# Side-chain edits in a minibinder against an ABM domain-containing protein

The target was an ABM domain-containing protein from Hyphomonadaceae.

Target sequence: MHHQRLFQRRGGTRNVLVTFDVKPEYTDALIEAFLDVTPDSRGAPGNIRFDLYQAIEAPNTLVLFERWENVAAHEAHLAQDYNAPVSAVMADALEEPLSPATRILAVDASE

Starting binder sequence: MTKKERFKIVYYLVKLAIGKDRQRISDLSDKVFDKVEPIAEEEVKKYPDGEIPLEEYVEIVKKVLKEELQ

The predicted pose of the binder on its target:
Amino acid sequence: MHHQRLFQRRGGTRNVLVTFDVKPEYTDALIEAFLDVTPDSRGAPGNIRFDLYQAIEAPNTLVLFERWENVAAHEAHLAQDYNAPVSAVMADALEEPLSPATRILAVDASE
Amino acid sequence: MTKKERFKIVYYLVKLAIGKDRQRISDLSDKVFDKVEPIAEEEVKKYPDGEIPLEEYVEIVKKVLKEELQ
């Protein structure tokens, strides 16, 4: 099997894309909970980006895009209690168990 | 968890249970929160760090909410 090589990889930022396939009855509450936590997340040390998207053609599909200066910053954010309300909604919100977040390389990101 | 974070958990679980009426959600959330907090305060004594696990807090909220909706 062929292995794809990462484009000119350098160490640095932690970047993740998380896709949520949300049960229809949970979508509105989950969006609200994410909006509520966004100021804390964006204010957390090392946050570069924390953005929630809703798919226009599939309104119960949400995507969270995160950029952090390093792995430690991302992990510190994940441990914060301000995430508890989102976690409480999330516990039963998904059609299927959450897939692992996709780690992505910032090839040419504006920030 | 802070008191604000605990109240938000109650608010969202009430919202999920009863839907769209913001005043009904707010009123029921106040009532549910007032009943949940003494129970959680007693349960926190089991934990050396003085913090109740999120999953246990959520289960307390769900139990109280179920009783309130009967």
């Amino acid at each position: 099997m062929h292995h794809q090589r990462l484009f000119q990889r350098r160490g640095g930022t932690r970047n993740v894309l998380v896709t949520f396939d949300v049960k229809p009855e949970y979508t509105d509450a989950l969006i609200e909970a994410f909006l509520d936590v966004t100021p804390d997340s964006r204010g957390a040390p090392g946050n570069i980006r924390f953005d929630l998207y809703q798919a226009i053609e599939a309104p119960n599909t949400l995507v969270l895009f995160e950029r952090w200066e390093n792995v430690a910053a991302h992990e510190a954010h994940l441990a914060q209690d301000y995430n508890a309300p989102v976690s409480a909604v999330m516990a039963d919100a998904l059609e299927e168990p959450l897939s692992p977040a996709t780690r992505i390389l910032a090839v040419d990101a504006s920030e | 968890m802070t008191k604000k974070e605990r109240f938000k958990i109650v608010y969202y679980l009430v919202k999920l249970a009863i839907g769209k009426d913001r005043q009904r959600i707010s009123d029921l959330s106040d009532k549910v929160f007032d009943k949940v907090e003494p129970i959680a305060e007693e349960e926190v004594k089991k934990y050396p760090d003085g913090e109740i696990p999120l999953e246990e807090y959520v289960e307390i909220v769900k139990k109280v909410l179920k009783e309130e909706l009967q």

Binding was never measured, and every structure and effect described here is a computational prediction.

## The first helix and the N-terminus

The first mutant combined E to R at position 5, K to N at position 8 and Y to K at position 12, and it was a far poorer predicted binder. In the parent sequence, binder E5 lay against target D81 and Y82, K8 formed a salt bridge with target D36, and Y12 hydrogen-bonded to D36 while covering E32, A33, P85 and V89. The mutant could not be placed reliably, perhaps because both links to D36 had been altered.

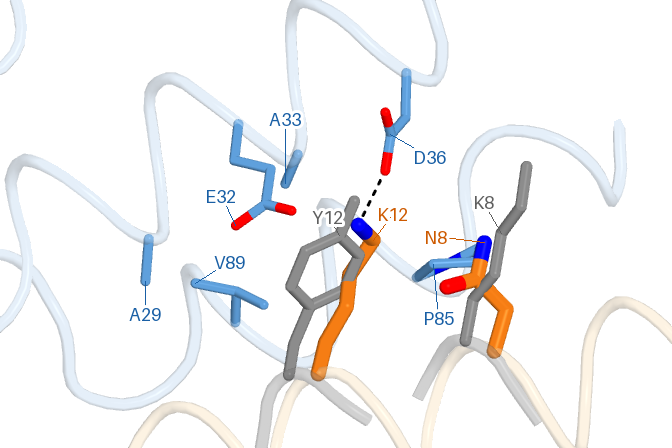
Binder edits Y to K at position 12 and K to N at position 8 near target E32, D36 and P85, with old side chains gray, new ones orange and target residues blue. Dashes in these pictures mark polar contacts in a single prediction; the text follows the consensus of the predictions, so the two can differ.

M to K at position 1, with K to Y at position 62, ranked far lower. Binder M1 had rested on target D81 and A84, and K62, in the third helix, had paired with target D92. Tyrosine lacks the charge for that salt bridge, though the mutant's position was too uncertain to assign a cause.

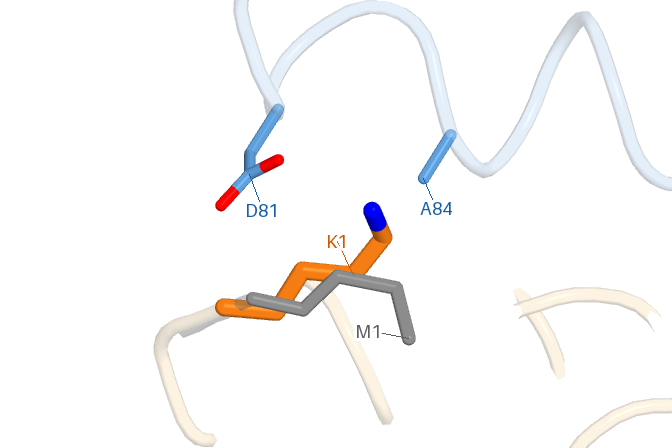
M to K at position 1, overlaid on the parent pose near target D81 and A84.

For I to W at position 9 and K to W at position 15, the predicted effect was strongly negative. Binder I9 had fitted against target A84, P85 and A88, while K15 touched target A29 and formed a salt bridge with E32. No dependable complex emerged, and either crowding by the large rings or the lost charge could be responsible.

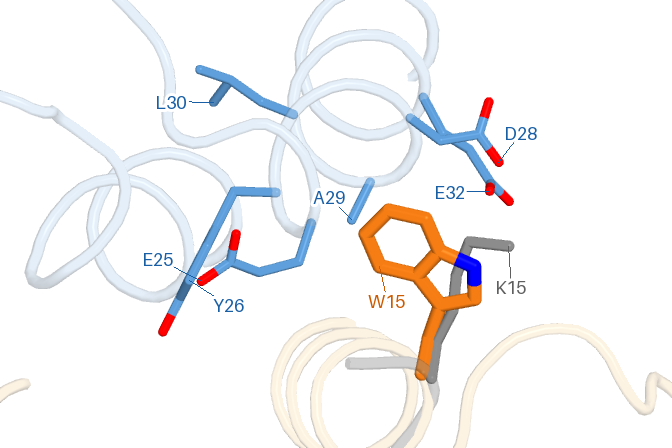
K to W at position 15, overlaid on the parent pose near target D28, A29 and E32.

M to K at position 1 returned alongside R to F at position 22, and the mutant ranked far lower, with no settled binding mode. Binder R22, in the second helix, had only grazed target E32. The edit shared with the second mutant cast suspicion on lysine at position 1, without isolating it.

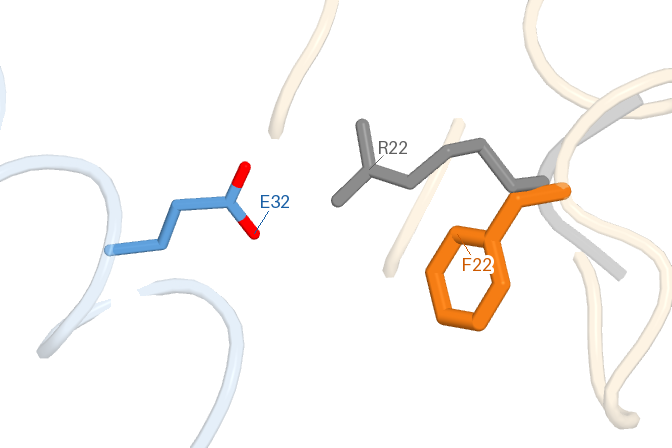
R to F at position 22, overlaid on the parent pose near target E32.

## The first and third helices

The modelled interface deteriorated with E to N at position 5, L to T at position 13 and K to I at position 62. Binder N5 touched target P85 in place of D81 and Y82, T13 lost leucine's faint contact with target A88, and I62 gave up the bridge to D92. Binder Y11 gained a hydrogen bond to target E32, but L54 and V58 lost contact with target A84 and A88, suggesting a looser third helix.

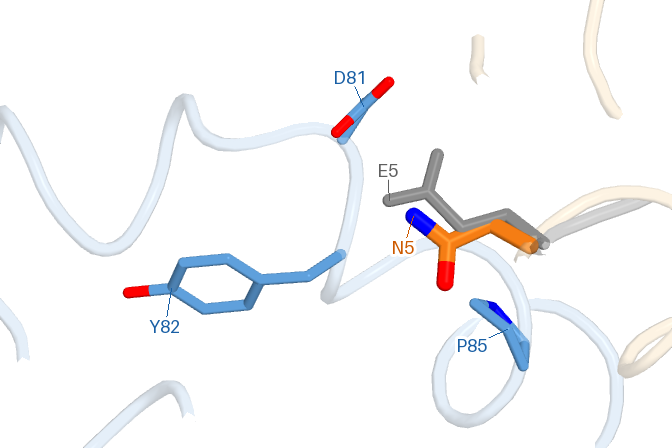
E to N at position 5 near target D81, Y82 and P85.

A far poorer predicted binder came from M to F at position 1, L to V at position 54 and K to M at position 62. These edits reshaped the side chains meeting target D81, A84 and S87 and again removed the positive partner of D92. Without a reliable placement, their effects could not be separated.

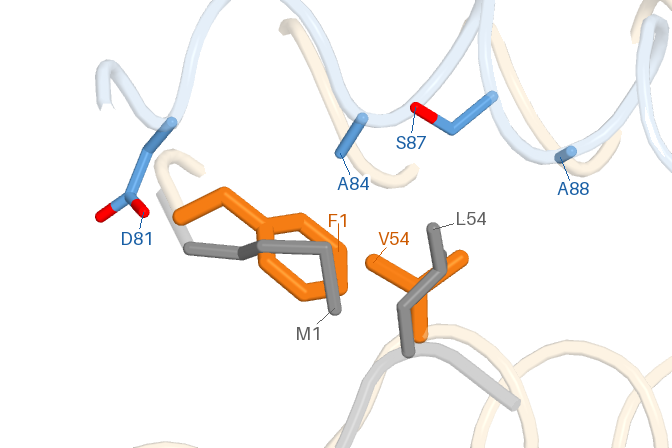
M to F at position 1 and L to V at position 54 near target D81, A84, S87 and A88.

## The faces of the two target helices

K to Y at position 8 and Y to R at position 12 together had a large negative predicted effect, leaving the docking uncertain. The binder still offered an aromatic ring and a positive charge near target D36, but in exchanged places. Their exact positions seemed to matter more than overall composition.

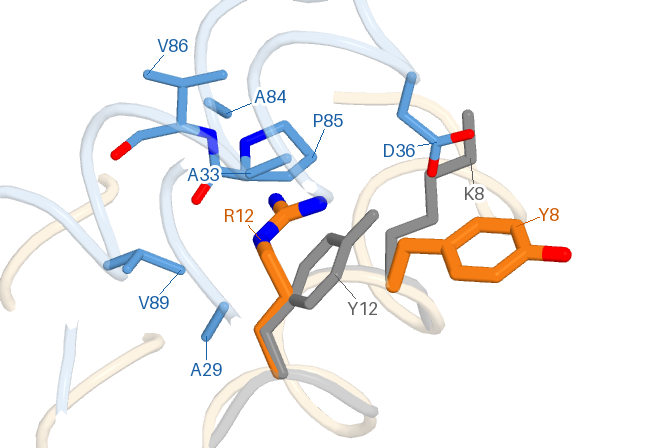
Y to R at position 12 and K to Y at position 8, overlaid on the parent pose near target A33, D36, P85 and V89.

With E to D at position 5 and K to I at position 15, the mutant ranked far lower and found no convincing orientation. Aspartate kept the negative charge that had sat near target D81, whereas isoleucine could not reproduce lysine's salt bridge with target E32.

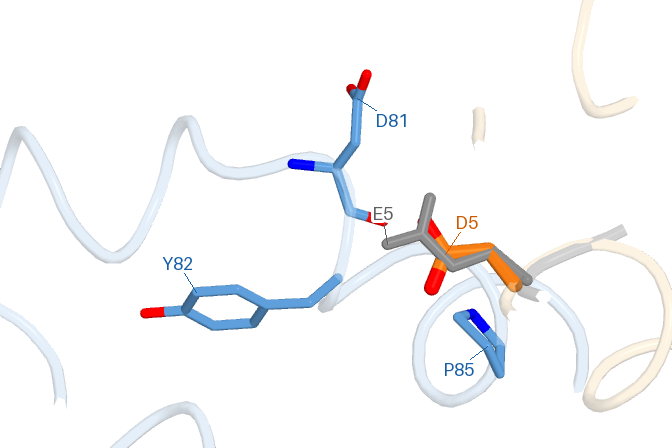
E to D at position 5 near target D81, Y82 and P85.

I to L at position 9, paired with Y to F at position 12, gave a much poorer predicted binder with no trustworthy placement. Phenylalanine lacks the hydroxyl suited to hydrogen bonding with target D36, and leucine branches differently against target A84, P85 and A88. Even conservative edits could evidently disturb this patch.

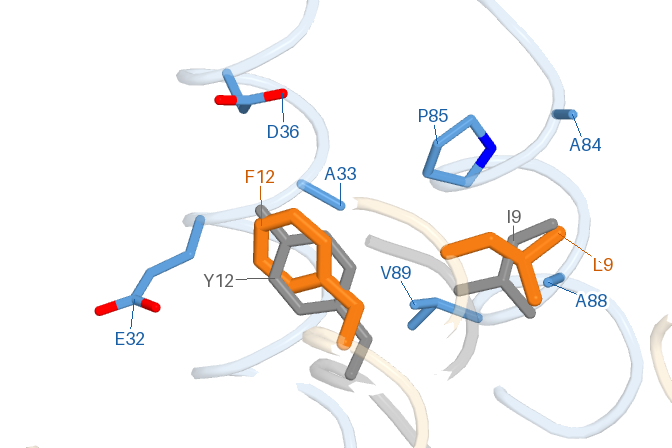
Y to F at position 12 and I to L at position 9 near target D36, A84, P85 and A88.

E to D at position 5 appeared again, now with L to M at position 16, and the modelled interface improved. Binder L16 had touched target Y26 and A29, whereas M16 reached Y26, V89, D92 and A93, plausibly because its flexible, unbranched chain could extend between them. Binder D5 only brushed target D81, Y82 and P85, while K15 gained contact with target D28 and E32, and M1 lost some with D81. Since D5 had also occurred in the eighth mutant, the accompanying edits probably explained the contrast. This mutant became the parent sequence.

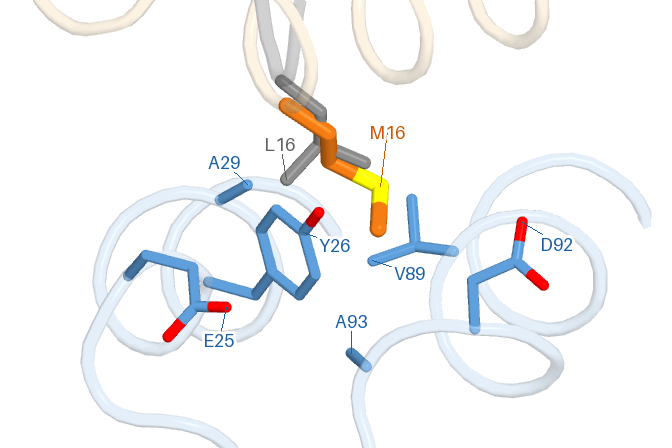
L to M at position 16 near target Y26, V89, D92 and A93.

The predicted effect of K to V at position 8 and L to M at position 54 was strongly negative. Binder K8 had lain along target P85 and paired with D36, which short, uncharged valine cannot do. L54 had touched target A84, and the mutant's uncertain docking left either edit a possible cause.

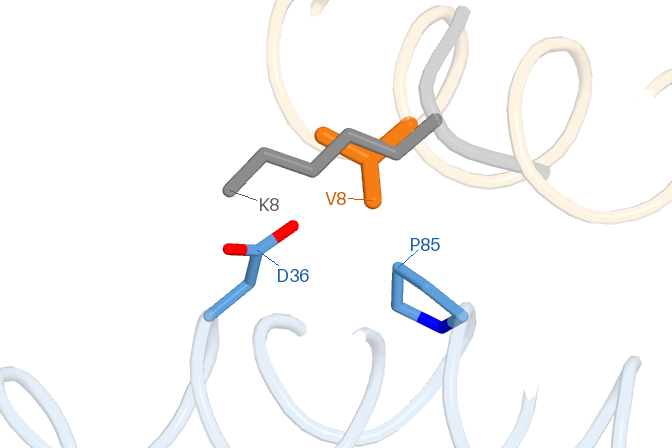
K to V at position 8 near target D36 and P85.

Y to A at position 12, with K to R at position 20, ranked far lower and yielded no reliable complex. Arginine retained the charge with which the binder's loop residue K20 had bridged to target D28. Alanine removed the ring spanning target A33, P85 and V89, making it the likelier source of the loss.

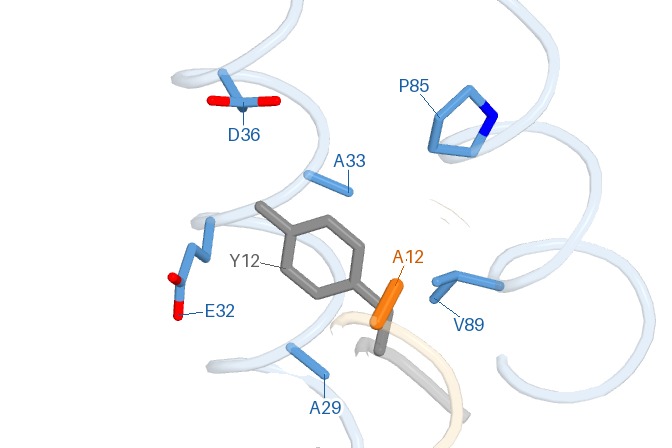
Y to A at position 12 near target A33, D36, P85 and V89.

The modelled interface deteriorated sharply after I to P at position 9 and M to A at position 16, and the binder's placement became doubtful. Proline tends to disrupt a helix, here just where it met target A84, P85 and A88. Alanine was probably too short to reach from target Y26 to A93 as methionine had.

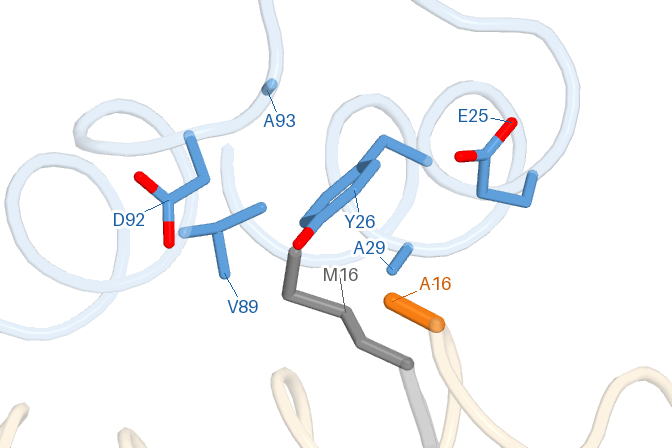
M to A at position 16 near target Y26, V89, D92 and A93.

K to I at position 8 and R to G at position 22 made a far poorer predicted binder, again without a settled orientation. Isoleucine could not keep the salt bridge with target D36. Binder R22 had no lasting target contact, but glycine might have destabilized the second helix.

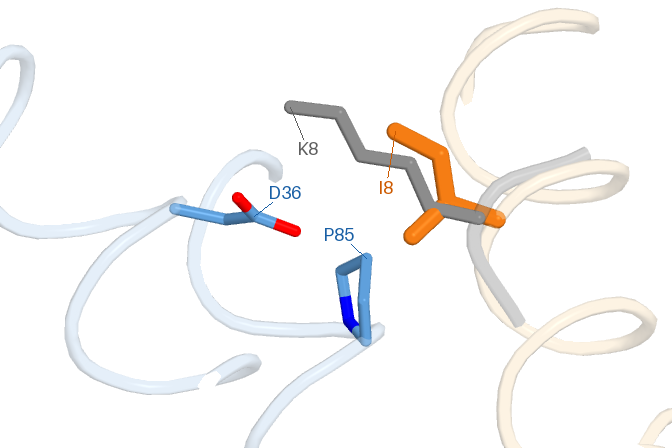
K to I at position 8 near target D36 and P85.

## The rim and center of the interface

D to T at position 5, F to K at position 7 and R to K at position 22 ranked higher. Binder T5 settled against target P85 and removed a negative charge near D81, while positions 7 and 22 made no persistent target contact before or after. Binder Y12 gained contact with target D36, although M1, I9 and K15 lost contacts with target A84, A88 and D28, respectively. Reduced repulsion may have helped, but no edit was isolated. All three passed into the parent sequence.

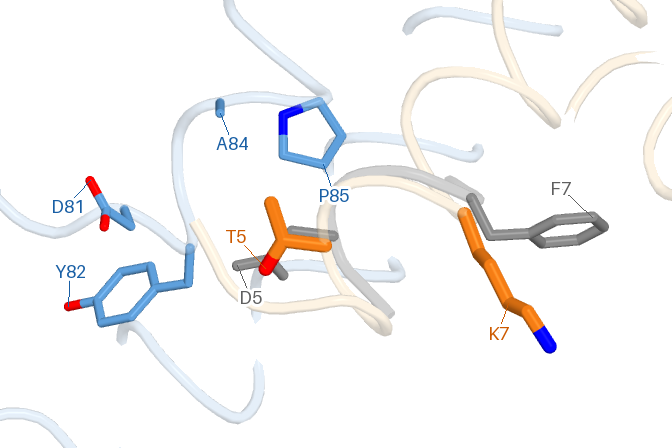
D to T at position 5 and F to K at position 7, with target D81, Y82, A84 and P85.

A better predicted binder resulted from R to K at position 24 and L to A at position 54. Neither side chain at position 24 engaged the target consistently, and binder A54 only skimmed target A84, which leucine had leaned against. The contacts did not explain the gain. Both edits were carried forward.

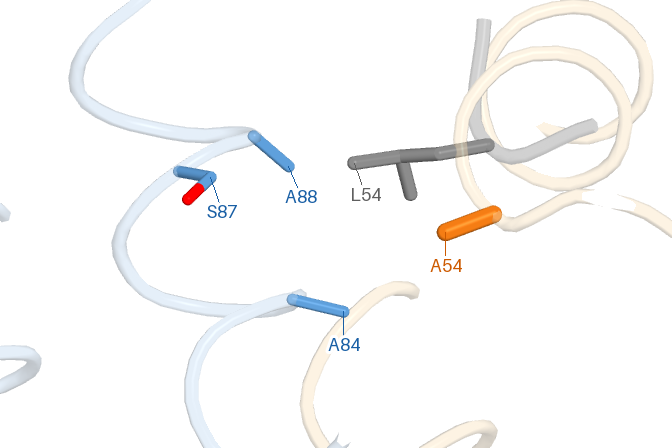
L to A at position 54 near target A84, S87 and A88.

With Y to V at position 12 and K to Y at position 62, the predicted effect was strongly negative. In the parent sequence, binder Y12 hydrogen-bonded to target D36 and the backbone of E32 and covered A33 and V89, while K62 bridged to target D92. Valine has neither tyrosine's reach nor its hydroxyl, and the charge at position 62 was gone too. The mutant could not be docked with confidence.

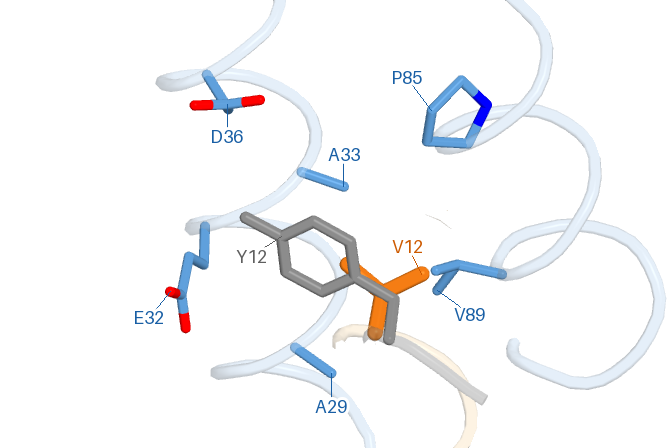
Y to V at position 12 near target E32, A33, D36 and V89.

## The interface as a whole

The best design was the sixteenth mutant, which ranked far higher than the start and had a confidently modelled interface. It carried T5, K7, M16, K22, K24 and A54.

Final binder sequence: MTKKTRKKIVYYLVKMAIGKDKQKISDLSDKVFDKVEPIAEEEVKKYPDGEIPAEEYVEIVKKVLKEELQ

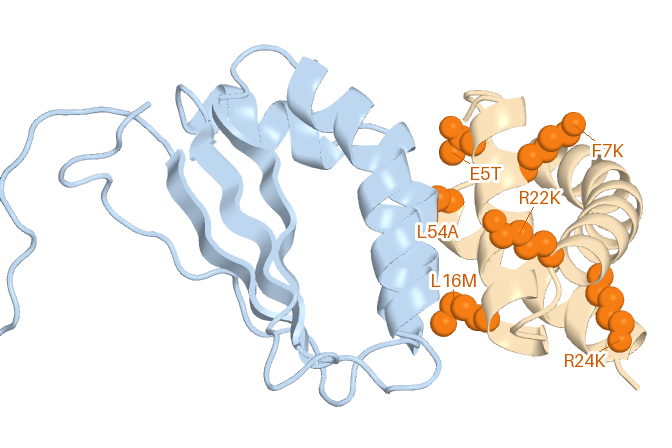
The final complex, with the target pale blue, the binder pale orange and side chains that differ from the start as orange spheres.

The predictions favored a binder whose first helix laid nonpolar side chains across the target's helices and met the surrounding acids with hydrogen bonds or positive charges. On the binder, that meant tyrosine at position 12 for target E32, A33, D36 and V89, isoleucine at 9 for A84 and P85, and methionine at 16 for Y26, V89, D92 and A93. Lysines at 15 and 62 paired with target E32 and D92. Lysine at 8 lay on target P85, though its bridge to D36 was absent from the final model. At the rim, methionine at 1 met target D81, small neutral threonine at 5 met P85, and alanine sufficed at 54.

The predictions argued against replacing Y12, changing the shape of I9 or M1, shortening M16, or removing the charge at positions 8, 15 and 62. Because every mutant combined edits, these preferences remained inferences about the individual positions.